The target is an NAD-dependent epimerase/dehydratase family protein from Clostridium.

Target sequence: MYINLDLYSKELEDLCNTKFPWGKLDNSKILITGANGLICSYLIDLLMYRNIMFNSNIKIYALGRNEERCRGRFKSFLGREDFVFIKQDISEKLEIDEKVDYIIHGASNAVPAEFLKDPVGTMTGNIFGIYNLLEYSKDNDVKKLVYISSSEVYGDDLSKDIFNEEDSGFINTLDARACYPSSKRAAETMCASYFKQYNVEYCVARPGHIYGPTYNEKDNRALCQFMNNVLNNEDIVMKSEGSQVRSYCYVSDCVMALLYILILGESGNAYNISNKNSNISIRDMAECIAKAENKKVIFDMPNNNEKSVFTKINRSILDSSKLERLGWEAKILPNYGISKILDIKKCIKRSKRIC

Starting minibinder sequence: SETERQIRETKRKIRAKEREIAVLKKAFDAAKGALDKRIAEYGPDDPDDEELNRLKAEFDKALVALRLAKLEKSMLQYDLKILEEELAAQQ

Predicted starting complex, target first:
């Protein structure tokens, strides 16, 4: 259990000291989808920490398909009246009798290897999932729905290094790889349509590359693989130069951003979530991870270097100024965040071996 | 019944944990108060302030103890819920 770990819970305590109107969450009912994911599992831990240590009385409805995984992840909360697991497939009509005040919809796996295996399922899950939540929101007077979208909705635009929320780039709609960004764009438009037609209040969160200790060890995204390599006492092997620059944001900053958007965000708006001081290459992240454990980054494609060195470095970063105007600020830099992840993951491995 | 015995034992453990939490809450409040007072008088950021560092360590220790006790109580409450469901199924 992450929340049993001193290092992890100290992060949660530090977040509680943020100048944020925490009292506006008191006594609310919040439905959270994607409860076992990197972002939303951290969010649930934070809200439950508020309940345990600050008596905030926030009732959390964790919606998901895998009851056993949820029971394992949130075991410490199962005896509490303020935590409820709802076993339901979000892609089907929701049968939830409770009226909730807020929804945070994070159910979507942003892992290319997974959505490329089932592009139809990716599209139907994303489209029907948001549809069912919007129907529920319409029928139950939900005060605000936050849709966790993706920076992939921006597509490609070679004329831009930095995307703000007014930008819209190219997506090849005849490529099955587009199943993820196209369905995310459709979901955003569905939110806008329900707002116009039925006054369903919503905001869109567009996170960049989020990293944190709550990732699934079977997650095959690059940063998760790099973390697993050094945790297994292995060097990091890169199959490309990794020179592309992206916006990285530590999960604690992302979770606070979601709370700012939920409470202070203006309906009908999208907000980029990024750390302006963490626009770095995937190679720099790999080197940071390797250095933290005295490992090396090894390149497995040296001849590709001639082409990549000659070509432009691909930069695709997010402007978070709109979110920052709500009072949010990203605080965690990569070297500190990486060190924390590695320390937390080592504690988890040691506890499993001892227990 | 054995289930009824386990229910009584689990309820006893919960009450004992509640008493422990009350003691730990008092210790936590005292440690927090001492730390806050030092910060108000001398500021939060001097790594060479040995008294500040000692008070931070005492606060961290109290925080850990209180948090763990509260989480242990929650796990006992889950155990009780399962036992009560088992008893209901036997009747």
């Amino acid at each position: 259990m992450y929340i049993n770990l001193d290092l992890y819970s100290k992060e949660l305590e530090d977040l509680c000291n943020t100048k944020f109107p925490w009292g506006k969450l008191d006594n609310s009912k919040i439905l959270i989808t994607g409860a076992n994911g990197l972002i939303c599992s951290y969010l649930i831990d934070l809200l439950m920490y508020r309940n345990i240590m600050f008596n905030s009385n926030i009732k959390i409805y964790a919606l998901g398909r895998n009851e056993e995984r949820c029971r394992g992840r949130f075991k410490s909360f199962l005896g509490r009246e303020d935590f409820v697991f709802i076993k339901q497939d979000i892609s089907e009509k929701l049968e939830i009798d409770e009226k909730v005040d807020y929804i945070i919809h994070g159910a979507s796996n942003a892992v290319p290897a997974e959505f490329l295996k089932d592009p139809v399922g990716t599209m139907t899950g994303n489209i029907f999932g948001i549809y069912n939540l919007l129907e529920y929101s319409k029928d139950n007077d939900v005060k605000k729905l936050v849709y966790i979208s993706s920076s992939e909705v921006y597509g490609d635009d070679l004329s831009k290094d930095i995307f703000n929320e007014e930008d819209s780039g190219f997506i090849n709609t005849l490529d099955a790889r587009a199943c993820y960004p196209s369905s995310k764009r459709a979901a955003e438009t569905m939110c806008a349509s329900y707002f116009k037609q039925y006054n369903v209040e919503y905001c869109v969160a567009r996170p960049g590359h989020i990293y944190g200790p709550t990732y699934n060890e079977k997650d095959n995204r690059a940063l998760c693989q790099f973390m697993n390599n050094v945790l297994n006492n292995e060097d990091i092997v890169m199959k490309s130069e990794g020179s592309q620059v992206r916006s990285y944001c530590y999960v604690s900053d992302c979770v606070m951003a979601l709370l700012y958007i939920l409470i202070l965000g203006e309906s009908g708006n999208a907000y980029n979530i990024s750390n302006k001081n963490s626009n770095i290459s995937i190679r720099d992240m790999a080197e940071c991870i390797a250095k933290a454990e005295n490992k090396k980054v090894i390149f497995d494609m040296p001849n590709n270097n001639e082409k990549s060195v000659f070509t432009k470095i691909n930069r695709s970063i997010l402007d978070s100024s709109k979110l920052e105007r709500l009072g949010w600020e990203a605080k965690i830099l990569p070297n500190y965040g990486i060190s924390k992840i590695l320390d937390i993951k080592k504690c988890i491995k040691r506890s499993k071996r001892i227990c | 019944s054995e289930t009824e015995r386990q229910i009584r034992e689990t309820k006893r453990k919960i009450r004992a944990k509640e008493r422990e939490i009350a003691v730990l809450k008092k210790a936590f409040d005292a440690a927090k108060g001492a730390l806050d007072k030092r910060i108000a008088e001398y500021g939060p950021d001097d790594p060479d302030d040995e008294e500040l560092n000692r008070l931070k360590a005492e606060f961290d220790k109290a925080l850990v103890a209180l948090r763990l006790a509260k989480l242990e109580k929650s796990m006992l409450q889950y155990d009780l819920k399962i036992l009560e469901e088992e008893l209901a199924a036997q009747q």

All structures and binding effects described here are computed rather than measured.

The first variant carries Tyr78Gly, in the binder's second helix, where the tyrosine hydrogen-bonds to target Arg71 and rests against Leu78 and Gly79. Predicted affinity increases greatly. Glycine only grazes the target, and the binder shifts: its Arg67, Leu68 and Lys70 gain contacts, while its Asp60, Val64 and Leu66 lose theirs. Removing the ring probably lets the rest of this helix settle better. This variant becomes the template, the best design so far, on which further mutations are made.

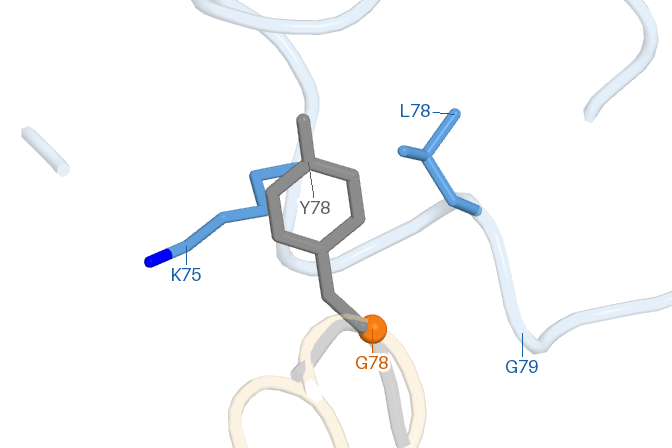
Tyr78Gly near target Lys75, Leu78 and Gly79, with the old binder overlaid on the new pose (old residue gray, new orange, target blue). Throughout, dashed lines are the polar contacts of just the one model drawn; some don't hold up in repeat predictions, and the text doesn't count them.

Val64Phe enlarges a binder residue that has no stable contact in the template. The mutation is predicted to weaken binding sharply. The ring reaches target Asp6 and Lys10, but binder Arg67, Leu68 and Leu71 each lose a contact, suggesting that in this setting it displaces useful neighbors. Valine stays.

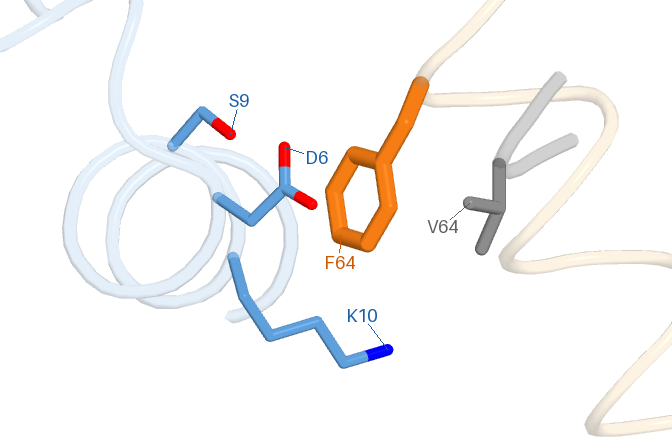
Val64Phe beside target Asp6, Ser9 and Lys10.

Lys81Arg alters a lysine lying against target Leu78 and Gly79. The variant is modelled as a far weaker binder than the template and is dropped. It cannot be placed reliably on the target, so no contacts explain the cost of this conservative change.

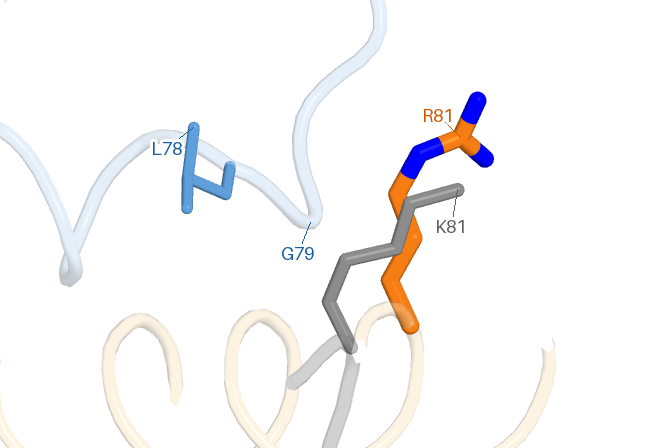
Lys81Arg with target Leu78 and Gly79.

Arg67Asp, Leu68Lys and Ile82Glu come together. Binder Arg67 forms a salt bridge with target Asp6, hydrogen-bonds to Ser9 and touches Lys10, Tyr49 and Met53. Binder Leu68 meets target Asp6, and binder Ile82 meets target Lys75 and Leu78. With these mutations, computed affinity falls steeply, and the template stands. No dependable pose emerges. An aspartate might repel target Asp6, but the three effects cannot be separated.

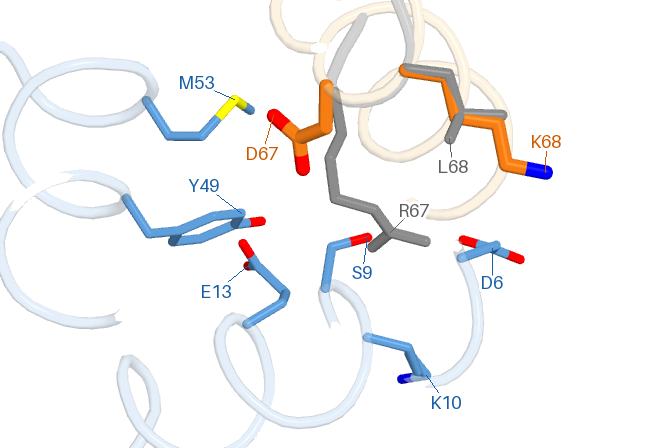
Arg67Asp and Leu68Lys, overlaid on the template's pose, near target Asp6, Ser9, Lys10, Tyr49 and Met53.

Ser74Gly and Met75Glu replace a serine hydrogen-bonded to the backbone of target Ser76 and a methionine touching target Asn4. On this prediction, the pair would make binding stronger. Glutamate keeps the Asn4 contact, glycine only brushes Ser76, and binder Leu71 leaves target Tyr49. These contacts do not explain the gain, and neither mutation can be credited alone. Both enter the template.

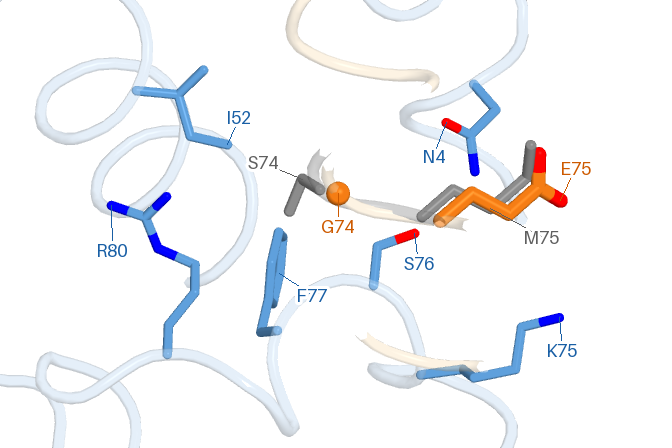
Ser74Gly and Met75Glu among target Asn4, Ile52, Lys75, Ser76, Phe77 and Arg80.

Leu63Arg puts a positive charge where leucine leans on target Glu13. The binder is expected to bind much less tightly, so leucine remains. The arginine still touches Glu13 but forms no salt bridge, and it lies close to target Lys10. In this pose, repulsion between like charges is the likely cost.

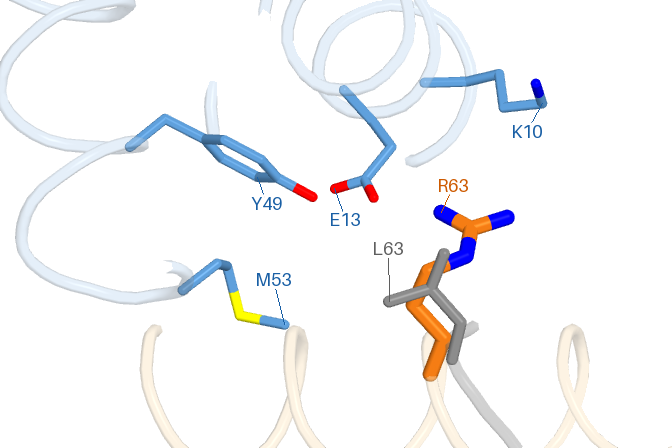
Leu63Arg near target Lys10, Glu13, Tyr49 and Met53.

Val64Phe and Gly78Tyr add rings where the valine has no lasting contact and the glycine skims target Lys75. Predicted affinity decreases greatly, and the template is unchanged. The complex has no trustworthy arrangement, which leaves the cause uncertain.

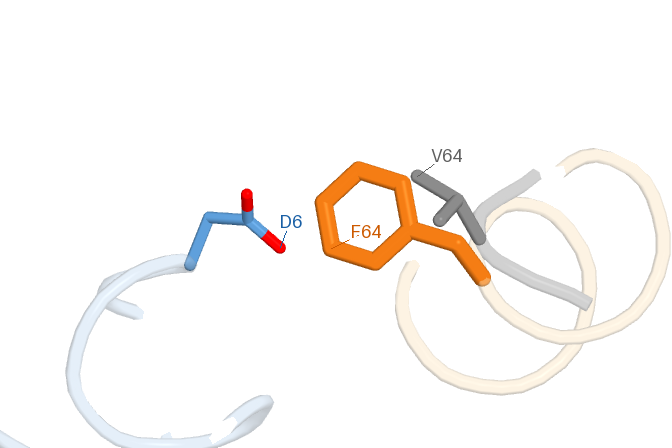
Val64Phe, overlaid on the template's pose, beside target Asp6.

Gly78Tyr alone restores the starting residue in place of that same glycine near target Lys75. It is predicted to weaken binding substantially and is not kept. Tyrosine regains its hydrogen bond to target Arg71, but the binder shifts, bringing its Arg67 close to target Arg353. The ring may favor a pose that suits arginine at position 67 poorly, which would also account for the first variant.

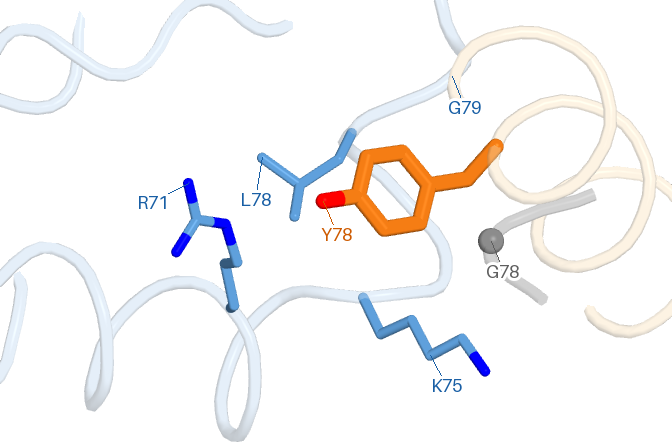
Gly78Tyr with target Arg71, Lys75, Leu78 and Gly79.

Arg67Lys keeps the charge of the residue that bonds to target Asp6 and Ser9. The result is a weaker predicted binder than the template, and it is set aside. Lysine preserves both bonds and adds a salt bridge to target Glu13, yet loses target Lys10, while binder Leu68 parts from target Asp6. The lost packing may outweigh the added ion pair.

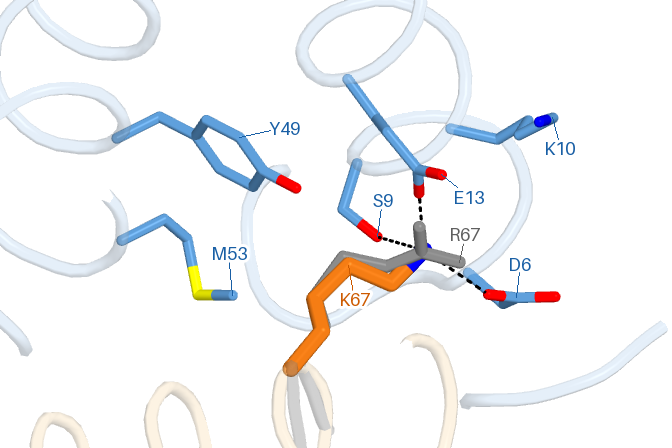
Arg67Lys among target Asp6, Ser9, Lys10, Glu13, Tyr49 and Met53.

Val64Phe, Arg67Leu and Gly78Tyr together replace the unengaged valine, the arginine bonded to target Asp6 and Ser9, and the glycine near target Lys75. With all three introduced, predicted affinity rises. The binder shifts, and its Phe64 nestles against target Asn4, Leu5, Asp6, Arg353 and Ile354. The new leucine covers target Tyr49 and Met53, the tyrosine lies along target Arg71, Lys75 and Leu78, and binder Asp60 recovers its salt bridge with target Lys10.

The same two rings fare badly on the same template without Arg67Leu, so the leucine makes the difference in their company. A shorter, uncharged side chain probably fits the pose they favor. All three mutations pass into the template.

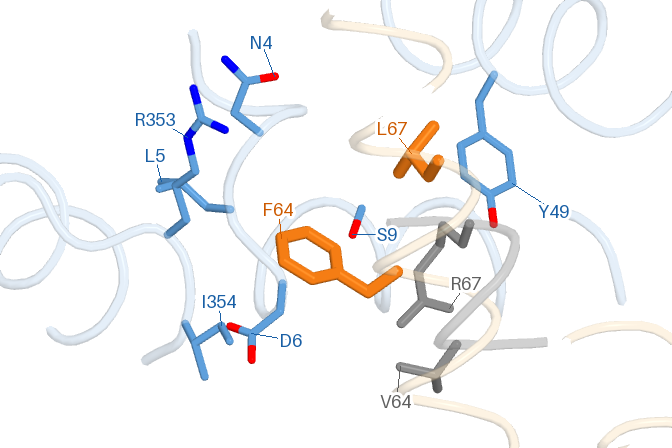
Val64Phe and Arg67Leu with target Asn4, Leu5, Asp6, Ser9, Tyr49, Arg353 and Ile354.

Leu67Val, Leu68Met and Tyr78Val change residues on three target patches: Tyr49 and Met53; Asn4 and Arg353; and Arg71, Lys75 and Leu78. By this prediction, they would make binding far weaker, and none is retained. Binder positions 67 and 68 keep their partners, but Val78 reaches only target Leu78 and Gly79, and binder Leu71, Glu75 and Gln77 lose contacts. Valine's short reach and modest helix propensity may contribute, though no mutation is isolated.

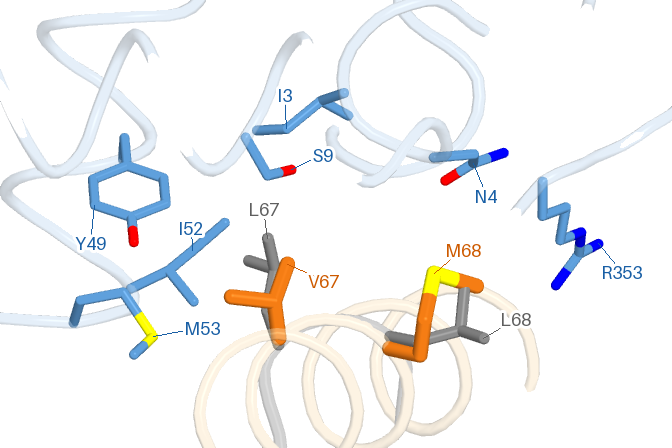
Leu67Val and Leu68Met near target Asn4, Tyr49, Met53 and Arg353.

Phe59Lys replaces a ring in marginal contact with target Glu13. The binder is expected to bind about as tightly, and the template keeps phenylalanine. Lysine forms a salt bridge with Glu13 but also approaches target Lys10, so attraction and repulsion plausibly cancel.

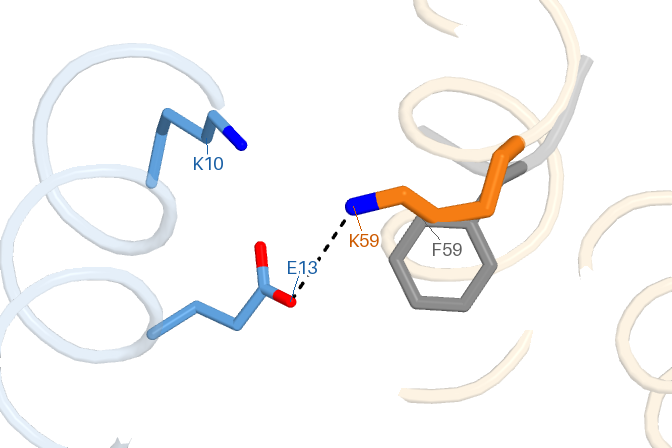
Phe59Lys with target Lys10 and Glu13.

Gly74Asn, Gln77Asn and Glu84Arg alter a glycine skimming target Lys75, Ser76 and Gly79, a glutamine resting on that Gly79, and a glutamate with no stable partner. Predicted affinity is roughly maintained, and the template stays. Binder Asn74 hydrogen-bonds to the backbone of target Ser76 and touches target Arg80. Meanwhile, binder Asn77 makes little contact, Arg84 remains unengaged, and Tyr78 and Asp79 lose hold of target Lys75. Gains and losses appear to balance.

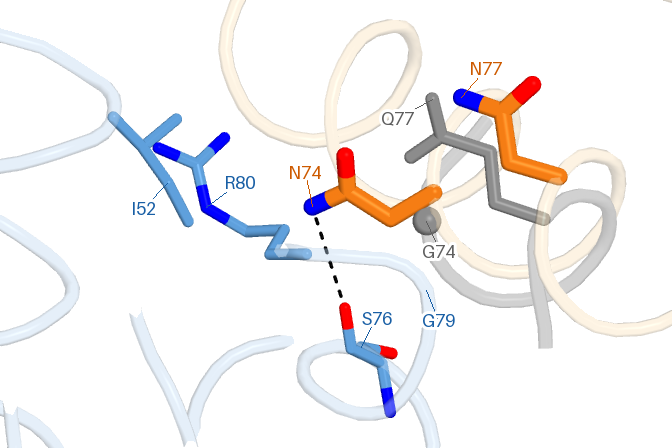
Gly74Asn and Gln77Asn near target Ile52, Ser76, Gly79 and Arg80.

Leu63Arg is now made in the current template, where the leucine still touches target Glu13. The mutation strengthens predicted binding and is kept. Arginine forms a salt bridge with target Asp6, hydrogen-bonds to Ser9 and Tyr49, and lies against Lys10 and Glu13. Binder Phe28, on the first helix, also gains target Met53, and binder Phe59 settles on target Glu13. The reversal probably reflects the shifted pose and the removal of binder Arg67, which had occupied target Asp6 and Ser9.

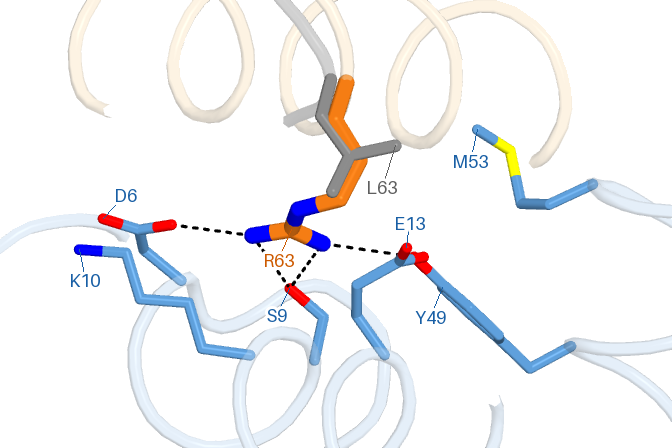
Leu63Arg among target Asp6, Ser9, Lys10, Glu13, Tyr49 and Met53.

This last variant is the best overall, with a confidently modelled interface and far stronger predicted binding than the start. It differs from the start by Leu63Arg, Val64Phe, Arg67Leu, Ser74Gly and Met75Glu.

Final sequence: SETERQIRETKRKIRAKEREIAVLKKAFDAAKGALDKRIAEYGPDDPDDEELNRLKAEFDKARFALLLAKLEKGELQYDLKILEEELAAQQ

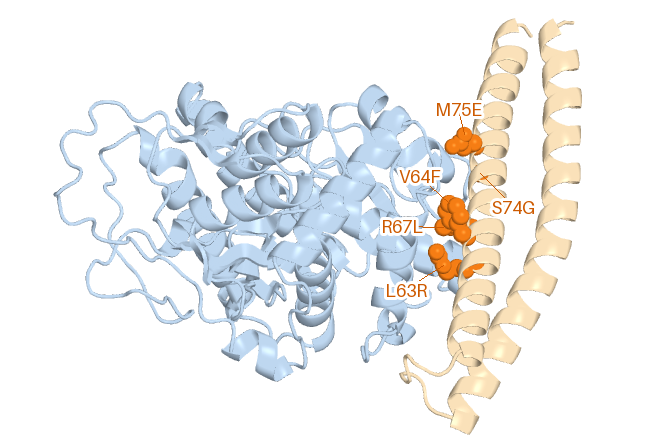
The final complex, with the target pale blue, the binder pale orange and side chains that differ from the start as orange spheres.

Against this target, the predictions favor a binder whose second helix carries an interdependent set of side chains. Phenylalanine at 64 fits between target Asn4 to Asp6 and Arg353 to Ile354, leucine at 67 covers target Tyr49 and Met53, and tyrosine at 78 reaches target Arg71, Lys75 and Leu78. With these in place, arginine at 63 suits the polar patch at target Asp6 and Ser9. Binder Gly74 and Glu75 are favored as a pair. Binder Leu66, Leu68, Lys70 and Leu71 add packing, while Glu72 and Asp79 pair with target Arg353 and Lys75, respectively.

The predictions disfavor the rings at binder positions 64 and 78, or arginine at 63, while position 67 is still arginine. They also disfavor Lys81Arg, Arg67Lys and the combinations containing aspartate at 67 or valines at 67 and 78. A positive charge placed near target Lys10 appears to need an acidic partner just to break even.